# Designing a nanobody against a Hexamita inflata peptidylprolyl isomerase

The target is a peptidylprolyl isomerase from Hexamita inflata: MNIEKKILRPGDGQHFPLRGQTITIHYTGAFTNKTVFDSSRHRNQVYRFRLGLDQTIKAFDIFYQMSLREHVVIKVPWQLAYGELGLPNVVPPKTDVMFDLELLKID

The starting binder is a nanobody (VHH): EVQLVESGGGLVQAGGSLRLFCAASGFSVSGSTIAWLRQAPGKRREWVALIKYNGNTYYADSVKDRFTISRDNAKNTVSLQMNSLKPEDTAIYFCARWRGAIFRLWGQGTQVTVSS

Computed backbone of the complex, before any changes:
């Protein structure tokens, strides 16, 4: 079970976030038919969180493999996203998803 | 510090009622999506009820018409009223905050035990 990653814009190749660091990101989540179910960009609000504290879905561990300013699209099997449970009225059970991710800042 | 703390769990007889509370600190429950989930011994965690940032509520089929989720913005709490309880409702109940579809914060859980 692997996440497929496609780089849209390479990062700096030098600054990678570590466990416990706070990162600032933009994200857009979509179904495989490209219908968007959530987007930080649509709300004009970046998101900040600490890596490694179980504050996000498991697939967001991909940020450990991204350098500053990297912009990617990932295809995520449902087991690494919302699982058998899904997210009520947002993501159905056992649904593969895609994320457009941008790493904006590492503190 | 951002926290969720569950309370109100306990032992209750089948057919009885219990009210759970989720107290938030460090953020406002107004404009937040908060869910209740539960995990019974030997089973996977399942969602129970959810109240979205806009006030809309949703329930798992197994608890529909018996459980009610509500938000008290003045007290900064979300509650789960559980009526007509069954032994199958026995579980540790967790509240969780979602910010968008991605970010979540968990409470520590509160035990509910329904005796036959």
């Amino acid at each position: 079970m692997n996440i497929e990653k496609k780089i849209l814009r390479p990062g700096d190749g030098q600054h990678f976030p570590l466990r416990g660091q706070t990162i600032t990101i933009h994200y857009t989540g979509a179904f495989t038919n490209k219908t968007v179910f959530d987007s930080s960009r649509h709300r004009n609000q970046v998101y900040r969180f600490r890596l490694g504290l179980d504050q996000t879905i498991k697939a967001f561990d991909i940020f450990y493999q991204m350098s500053l300013r990297e912009h990617v699209v990932i295809k995520v099997p449902w087991q690494l996203a919302y699982g058998e449970l899904g997210l009520p009225n947002v993501v159905p059970p056992k649904t593969d998803v895609m994320f457009d991710l941008e790493l904006l800042k590492i503190d | 510090e951002v926290q969720l703390v569950e309370s109100g769990g306990g032992l209750v007889q089948a057919g009885g009622s219990l009210r759970l509370f989720c107290a938030a600190s460090g953020f406002s429950v107004s404009g937040s999506t908060i869910a209740w989930l539960r995990q019974a011994p030997g089973k996977r965690r399942e969602w129970v009820a959810l109240i979205k940032y806009n006030g809309n509520t949703y329930y798992a089929d197994s608890v529909k018409d018996r459980f009610t989720i509500s938000r008290d913005n003045a007290k900064n709490t979300v509650s789960l009223q559980m009526n007509s309880l069954k032994p199958e409702d026995t579980a540790i109940y967790f509240c969780a905050r979602w910010r968008g579809a991605i970010f979540r914060l968990w409470g520590q859980g509160t035990q509910v035990t329904v005796s036959s």

The site includes a largely aromatic patch of the target, formed by Y27, F37, Y47 and F99 on strands and F60 and Y82 on helices. Target D38, R43 and Q45 add polar groups, and a target loop runs from L85 to V90. The starting binder meets the aromatic patch with CDR3 residues A101, I102 and F103, while its W47, L50 and W98 rest on the loop.

Residues are numbered sequentially along each chain, without an antibody numbering scheme. All structures and changes in binding described here are computed predictions, not measurements. Each trial mutates the best design so far, called the template.

Trial 1. The mutation is I to M at position 102 in CDR3, where isoleucine lies against target Y27, T56, F60 and F99. For binding to the target, it is predicted to be highly beneficial, and the variant becomes the template. Methionine keeps the aromatic partners and trades target T56 for Y47. The pose also shifts: binder F103 gives up its packing against target Y47, F49 and T56, while framework residues Q39, R44 and R45 reach target D54, K58 and L53, respectively. A flexible, unbranched hydrophobic chain may fit better among the rings and let the whole nanobody settle differently.

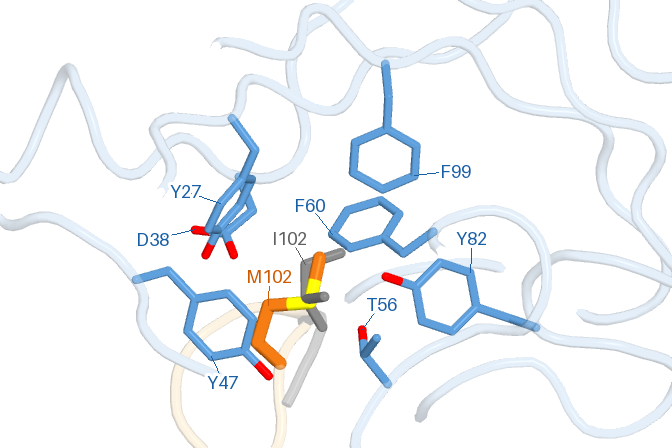
I to M at position 102 among target residues including Y27, Y47, F60 and F99, with the old side chain gray, the new one orange and target residues blue. Here and below, any dashes link polar atoms that lie close in one sampled model; some don't hold up in repeat predictions, and the text doesn't count them.

Trial 2. S changes to A at position 28, a CDR1 site with no lasting target contact. In the prediction, the variant looks like neither a better nor a worse binder than the template, which is retained. Alanine also stays clear of the target, so the lost hydroxyl probably contributes little.

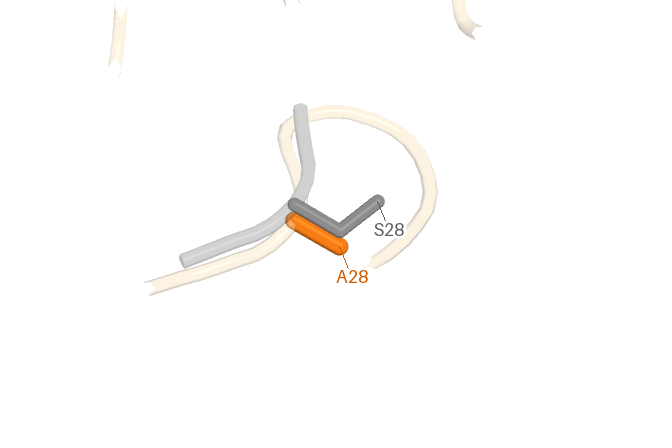
S to A at position 28, with no target residue near enough to draw.

Trial 3. Two CDR2 mutations come together: K to D at position 52 and N to S at position 56. The lysine only grazes target N89, and the asparagine has no regular partner. With both present, the binder's grip is expected to hold about level, and the template stays. Neither new residue engages the target, and binder R45 loses its packing on target D54 at little apparent cost.

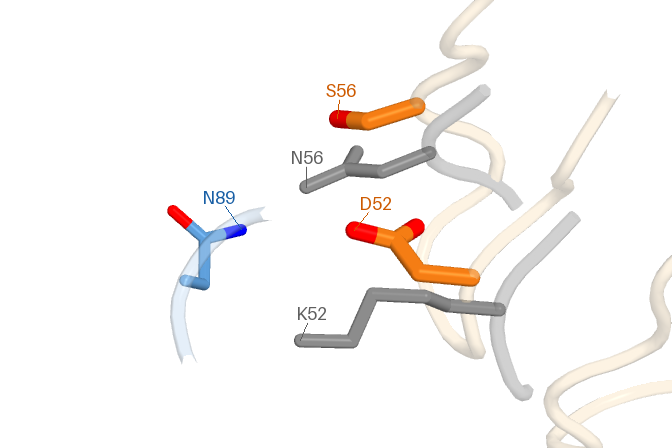
K to D at position 52 and N to S at position 56, shown with target N89.

Trial 4. M changes to K at position 102, where the CDR3 methionine sits among target Y27, Y47, F60 and F99. The mutation is predicted to be severely detrimental to binding and is discarded. No reliable pose emerges. Lysine is also long and flexible, so the likely problem is the cost of burying its charge in hydrophobic surroundings.

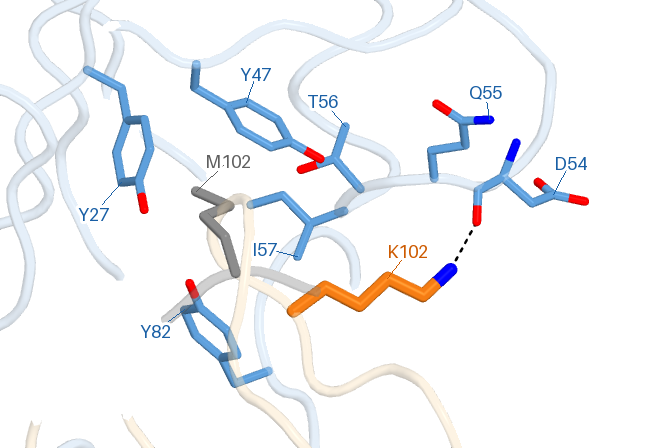
M to K at position 102, with target residues including Y27, Y47 and Y82.

Trial 5. This trial pairs A to L at position 101 with F to Y at position 103, both in CDR3. The alanine fits against target F37, D38 and Y82, with backbone hydrogen bonds to the last two. The phenylalanine touches target L87 and bonds through its backbone to target Y47. The variant is modelled as a far worse binder than the template and is dropped. It cannot be placed with confidence. Crowding by leucine or an awkwardly placed tyrosine hydroxyl could each be responsible.

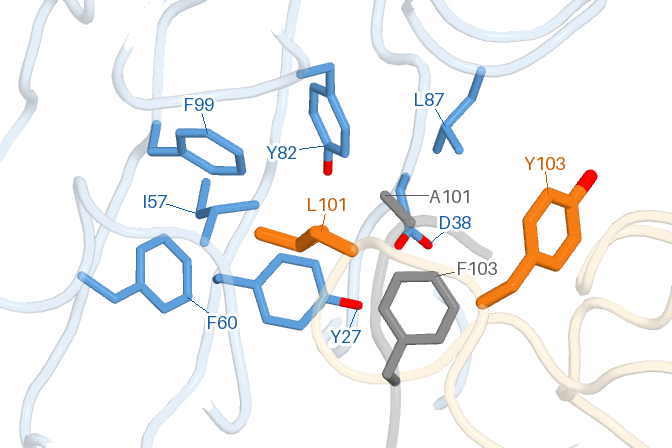
A to L at position 101 and F to Y at position 103, with target residues including D38, Y82 and L87.

Trial 6. N changes to S at position 56 alone, replacing a CDR2 residue without a steady target partner. The binder's hold is predicted to remain much the same, so the template is unchanged. Serine finds no partner either. Read with trial 3, this suggests that neither mutation there is masking a large effect of the other.

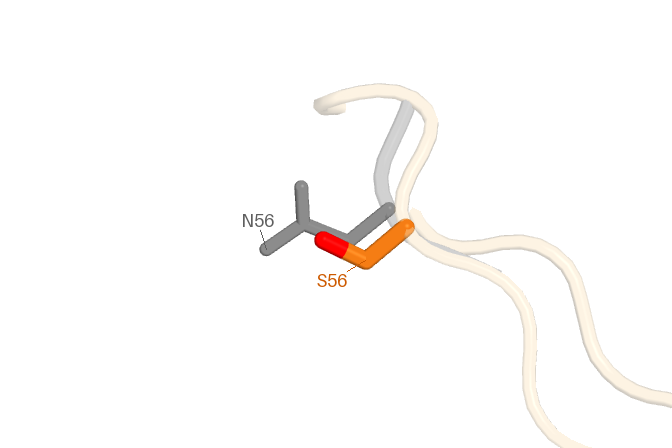
N to S at position 56, with no target residue within drawing range.

Trial 7. F changes to S at position 103, the CDR3 residue that contacts target L87 and makes a backbone hydrogen bond to target Y47. For predicted binding, this is strongly detrimental, and the template stands. The variant has no dependable pose. Serine offers the same backbone groups, so the missing ring is the probable cause, through lost packing or lost support for the loop.

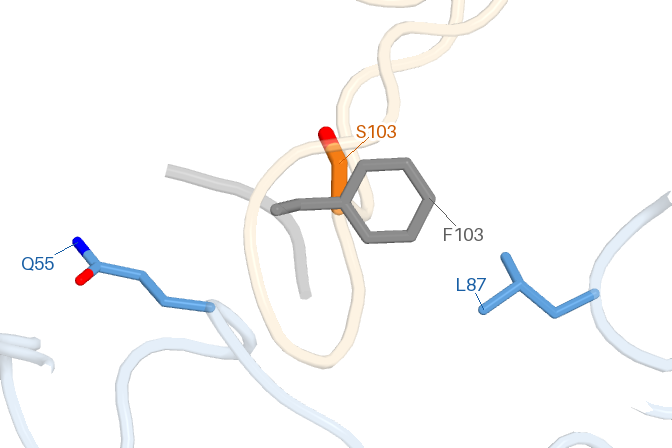
F to S at position 103, shown with target Q55 and L87.

Trial 8. The mutation is F to M at position 103, again replacing the residue that meets target Y47 and L87. The modelled variant looks like a much worse binder than the template and is set aside. Methionine lies against target Q55 instead, and binder R45, A60 and M102 lose contacts with target L53, L85 and F99, respectively. Hydrophobicity alone seems insufficient here, and the flat, rigid ring may help position the rest of the interface.

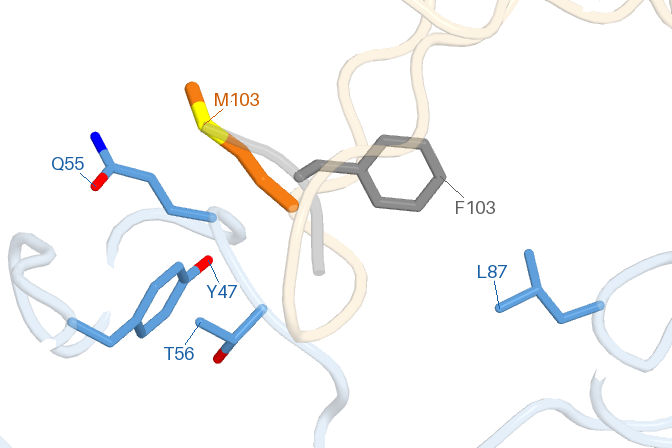
F to M at position 103, with target Y47, Q55, T56 and L87.

Trial 9. L changes to V at position 50 in CDR2, and G to N at position 100 in CDR3. The leucine rests on target P88, while the glycine skims target D38, R43, L87 and V90. With this pair, the binder's hold is expected to loosen greatly, and neither is kept. Valine only brushes target L87 and P88, and asparagine just reaches target D54. Binder R45 loses contacts with target L53 and D54. Shorter reach at 50 or a loop distorted by losing glycine could explain this.

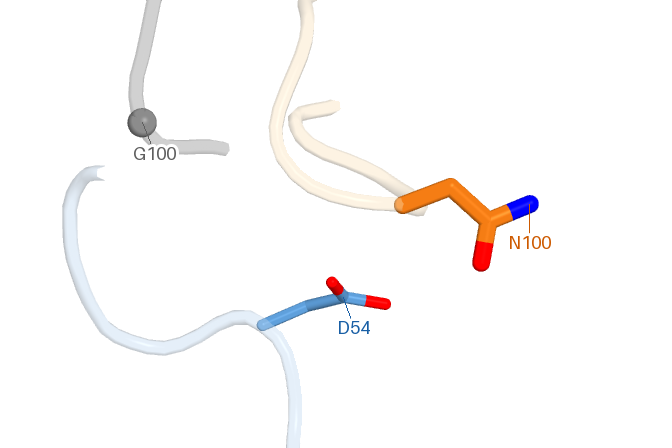
G to N at position 100 near target D54, with the old binder laid onto the new pose.

Trial 10. The mutations are S to A at position 32 and T to D at position 33 in CDR1, K to D at position 52 in CDR2, and R to Q at position 99 in CDR3. The CDR1 residues have no stable target contacts, and the lysine grazes target N89. The arginine hydrogen-bonds to target Q45 and lies against target R43, another positive residue. The set is predicted to be beneficial for binding and gives the new template. Binder Q99 touches the target only lightly, D52 bonds to target N89, and binder R104 gains hydrogen bonds to target Y27 and the V46 backbone. Positions 32 and 33 remain out of contact. Relief of charge repulsion is a plausible reason, although no single mutation can be credited.

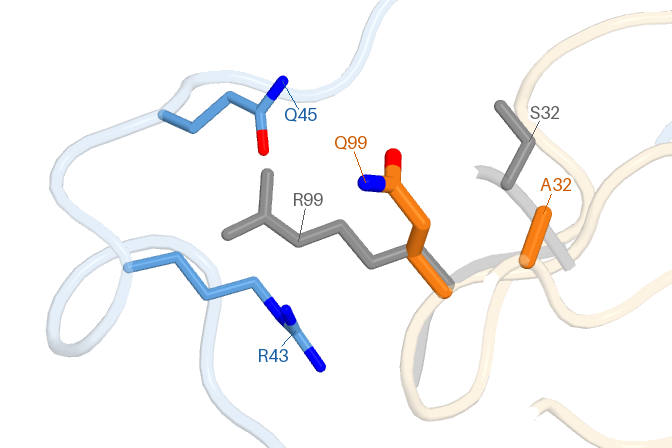
R to Q at position 99 and S to A at position 32, with target R43 and Q45.

Trial 11. CDR2 receives L to I at position 50 and Y to T at position 58, and CDR3 receives G to N at position 100 and R to L at position 104. Both original CDR2 residues touch target P88, and the tyrosine also bonds to target N89. The glycine makes only glancing contacts, while the arginine engages target Y27, Q45, V46 and Y47, close to R43. The variant is computed to be a far worse binder than the template and is rejected. Binder I50 and T58 still meet target P88, N100 meets target D38, and L104 meets target Y47, but the hydrogen bonds from 58 and 104 disappear. Their loss may matter, as may the loss of glycine.

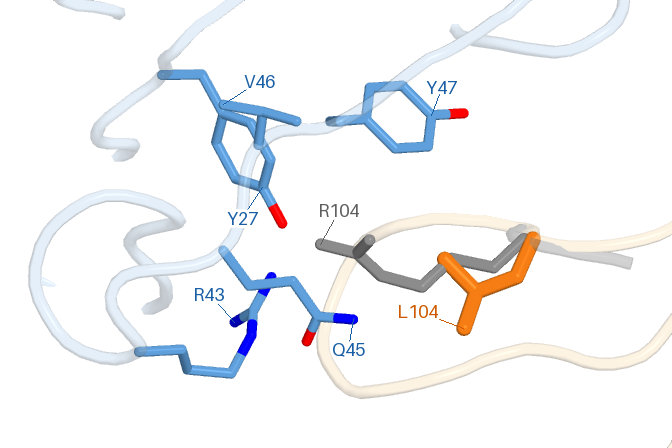
R to L at position 104, with target Y27, R43, Q45, V46 and Y47.

Trial 12. N changes to S at position 54 in CDR2, and W to A at position 98 in CDR3. The asparagine has no steady contact, and the tryptophan leans on target L87. Provided both mutations are present, the binder's hold is predicted to tighten, and this variant becomes the template. Neither new residue has a lasting target contact. Binder A60 regains target L85, and Q99 now packs against target R43 and bonds to target Q45, while binder L50, D52 and R104 lose interactions. Removing a bulky ring may let CDR3 resettle, but these mixed changes do not clearly explain the gain.

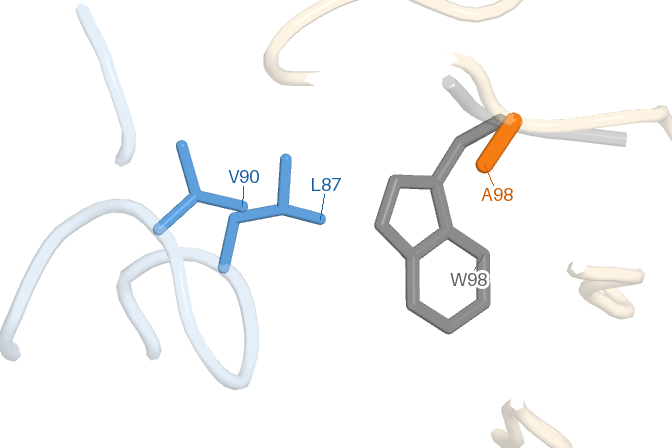
W to A at position 98, shown with target L87 and V90.

Trial 13. This trial combines D to E at position 52 in CDR2 with R to D at position 104 in CDR3. The aspartate now only brushes target N89, and the arginine rests on target Y47. For binding, the pair is predicted to be neutral, and it is not carried forward. Glutamate hydrogen-bonds to target N89, while binder D104 hardly reaches target Y47. Binder A101 gains packing on target Y82 as F103 loses target L87, so gains and losses may cancel.

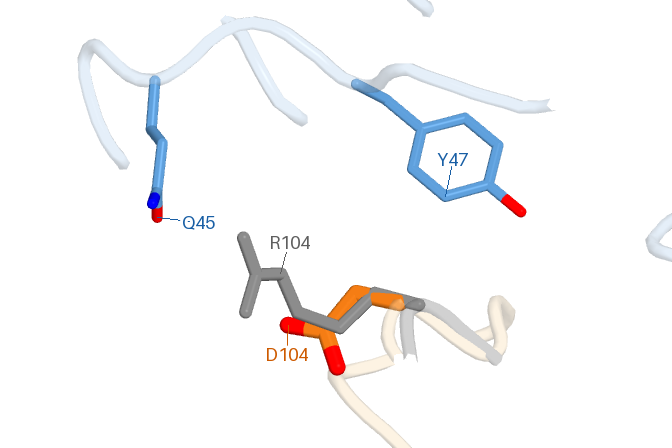
R to D at position 104, with target Q45 and Y47.

Trial 14. In CDR3, M changes to R at position 102 and R to T at position 104. The methionine contacts target Y27, Y47, F60 and F99, and the arginine contacts target Y47. The variant looks like a worse binder than the template in the prediction and is dropped. Binder R102 loses target F60 and F99, bonds to target Q45 and approaches the positive target R43. The threonine has no steady contact. Given trials 4 and 13, charge at 102 is the likelier cause.

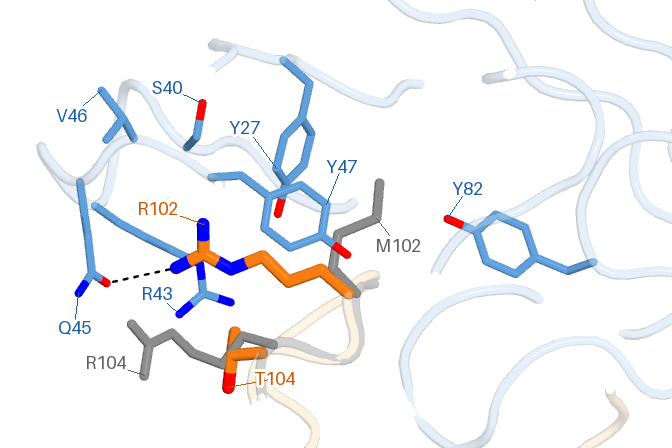
M to R at position 102 and R to T at position 104, with target residues including Y27, R43, Q45 and Y47.

Trial 15. The CDR3 mutations are A to V at position 101 and F to Y at position 103. The alanine touches target F37 and D38, with backbone bonds to target D38 and Y82, and the phenylalanine meets target Y47 and L87. With both present, the binder's hold is expected to loosen, so the template remains. Valine reaches further, to target L87 and V90, but loses the hydrogen bond to target Y82. Tyrosine keeps its backbone bond but leaves target L87. Extra packing apparently fails to repay a disturbed loop fit.

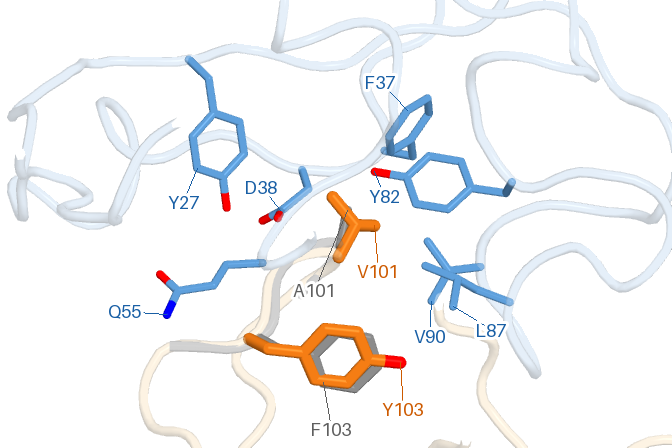
A to V at position 101 and F to Y at position 103, with target residues including F37, D38, Y82 and L87.

Trial 16. Y changes to S at position 58 in CDR2, and A to R at position 101 in CDR3. The tyrosine lies on target P88 and bonds to target N89, while the alanine engages target F37, D38 and Y82. The pair is predicted to be very detrimental to binding and is discarded. No trustworthy pose is found. Arginine may be too large for the alanine's space, and serine probably cannot replace the tyrosine's contacts.

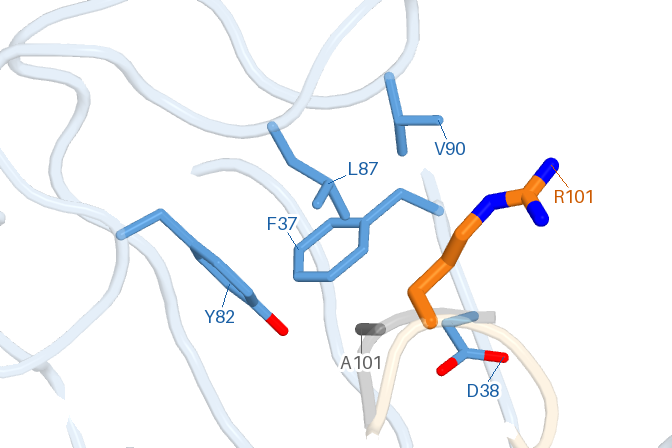
A to R at position 101, with target F37, D38, Y82, L87 and V90.

Trial 17. The mutations are Y to N at position 58 in CDR2 and G to N at position 100 in CDR3. The tyrosine engages target P88 and N89, and the glycine skims target D38, R43, L87 and V90. The variant is modelled as a worse binder than the template and is not kept. Binder N58 retains target P88 but loses the bond to N89. Binder N100 packs against and bonds to target D38, while F103 loses target L87. The new hydrogen bond seems not to offset the losses.

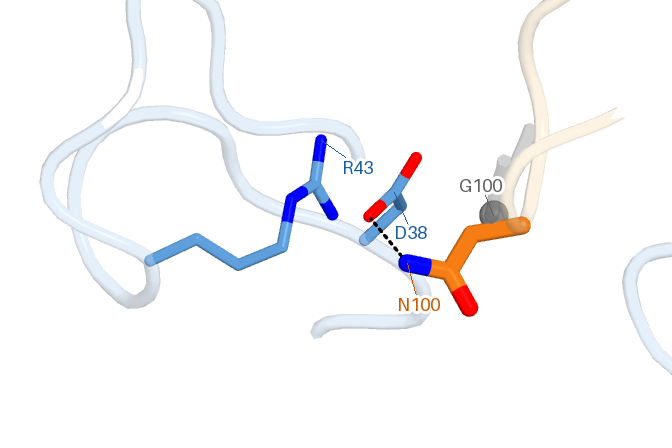
G to N at position 100, shown with target D38 and R43.

Trial 18. D changes back to K at position 52 in CDR2, along with G to Y at position 100 in CDR3. The aspartate lightly touches target N89, and the glycine again skims target D38, R43, L87 and V90. With this pair, the binder's hold is predicted to weaken, and the template stays. Lysine grazes target P88 and N89. Tyrosine lies against target D38 and R43, and binder Q99 loses its packing on that arginine. Since position 52 appears tolerant in earlier trials, replacing glycine is the more likely cause.

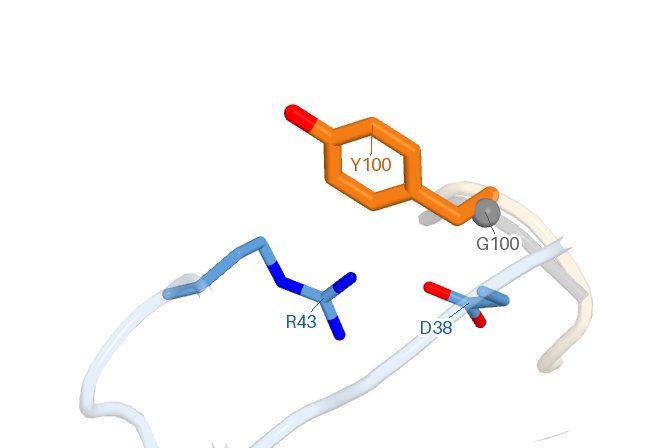
G to Y at position 100, with target D38 and R43.

The best design overall is the template from trial 12, which carries the mutations of trials 1, 10 and 12 and is predicted to bind far better than the starting nanobody.

Its sequence is: EVQLVESGGGLVQAGGSLRLFCAASGFSVSGADIAWLRQAPGKRREWVALIDYSGNTYYADSVKDRFTISRDNAKNTVSLQMNSLKPEDTAIYFCARAQGAMFRLWGQGTQVTVSS

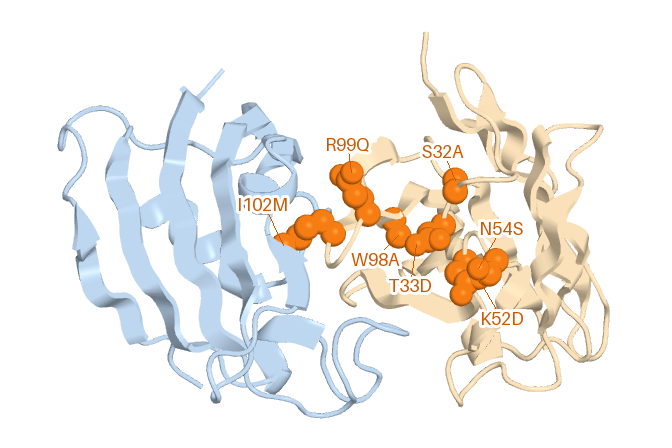
The whole final complex, with the target pale blue, the binder pale orange and side chains that differ from the start as orange spheres.

In this confidently modelled complex, CDR3 carries the center of the interface. The predictions favor methionine at binder position 102, among target Y27, Y47, F60 and F99, and phenylalanine at 103, beside target L87. Single mutations support both choices. Evidence from combined mutations also favors glycine at binder position 100, a small alanine at 101 whose backbone bonds to target D38 and Y82, and tyrosine at 58 against target P88 and N89. Neutral glutamine at 99 and alanine at 98 belong to favorable sets, though neither is tested alone.

The framework supplies the flanks, although no trial mutates it. Binder Q39, R44, R45 and W106 meet the target stretch from L53 to K58, and binder W47 and A60 meet the target loop around L85. Binder positions 28, 52 and 56 seem tolerant of the changes tried.

The predictions argue against positive charge at binder position 102, replacing the phenylalanine at 103, enlarging 100 or 101, and shrinking 58. They favor a compact CDR3 tip that keeps its backbone hydrogen bonds and sets a flexible hydrophobic side chain among the target's aromatic rings.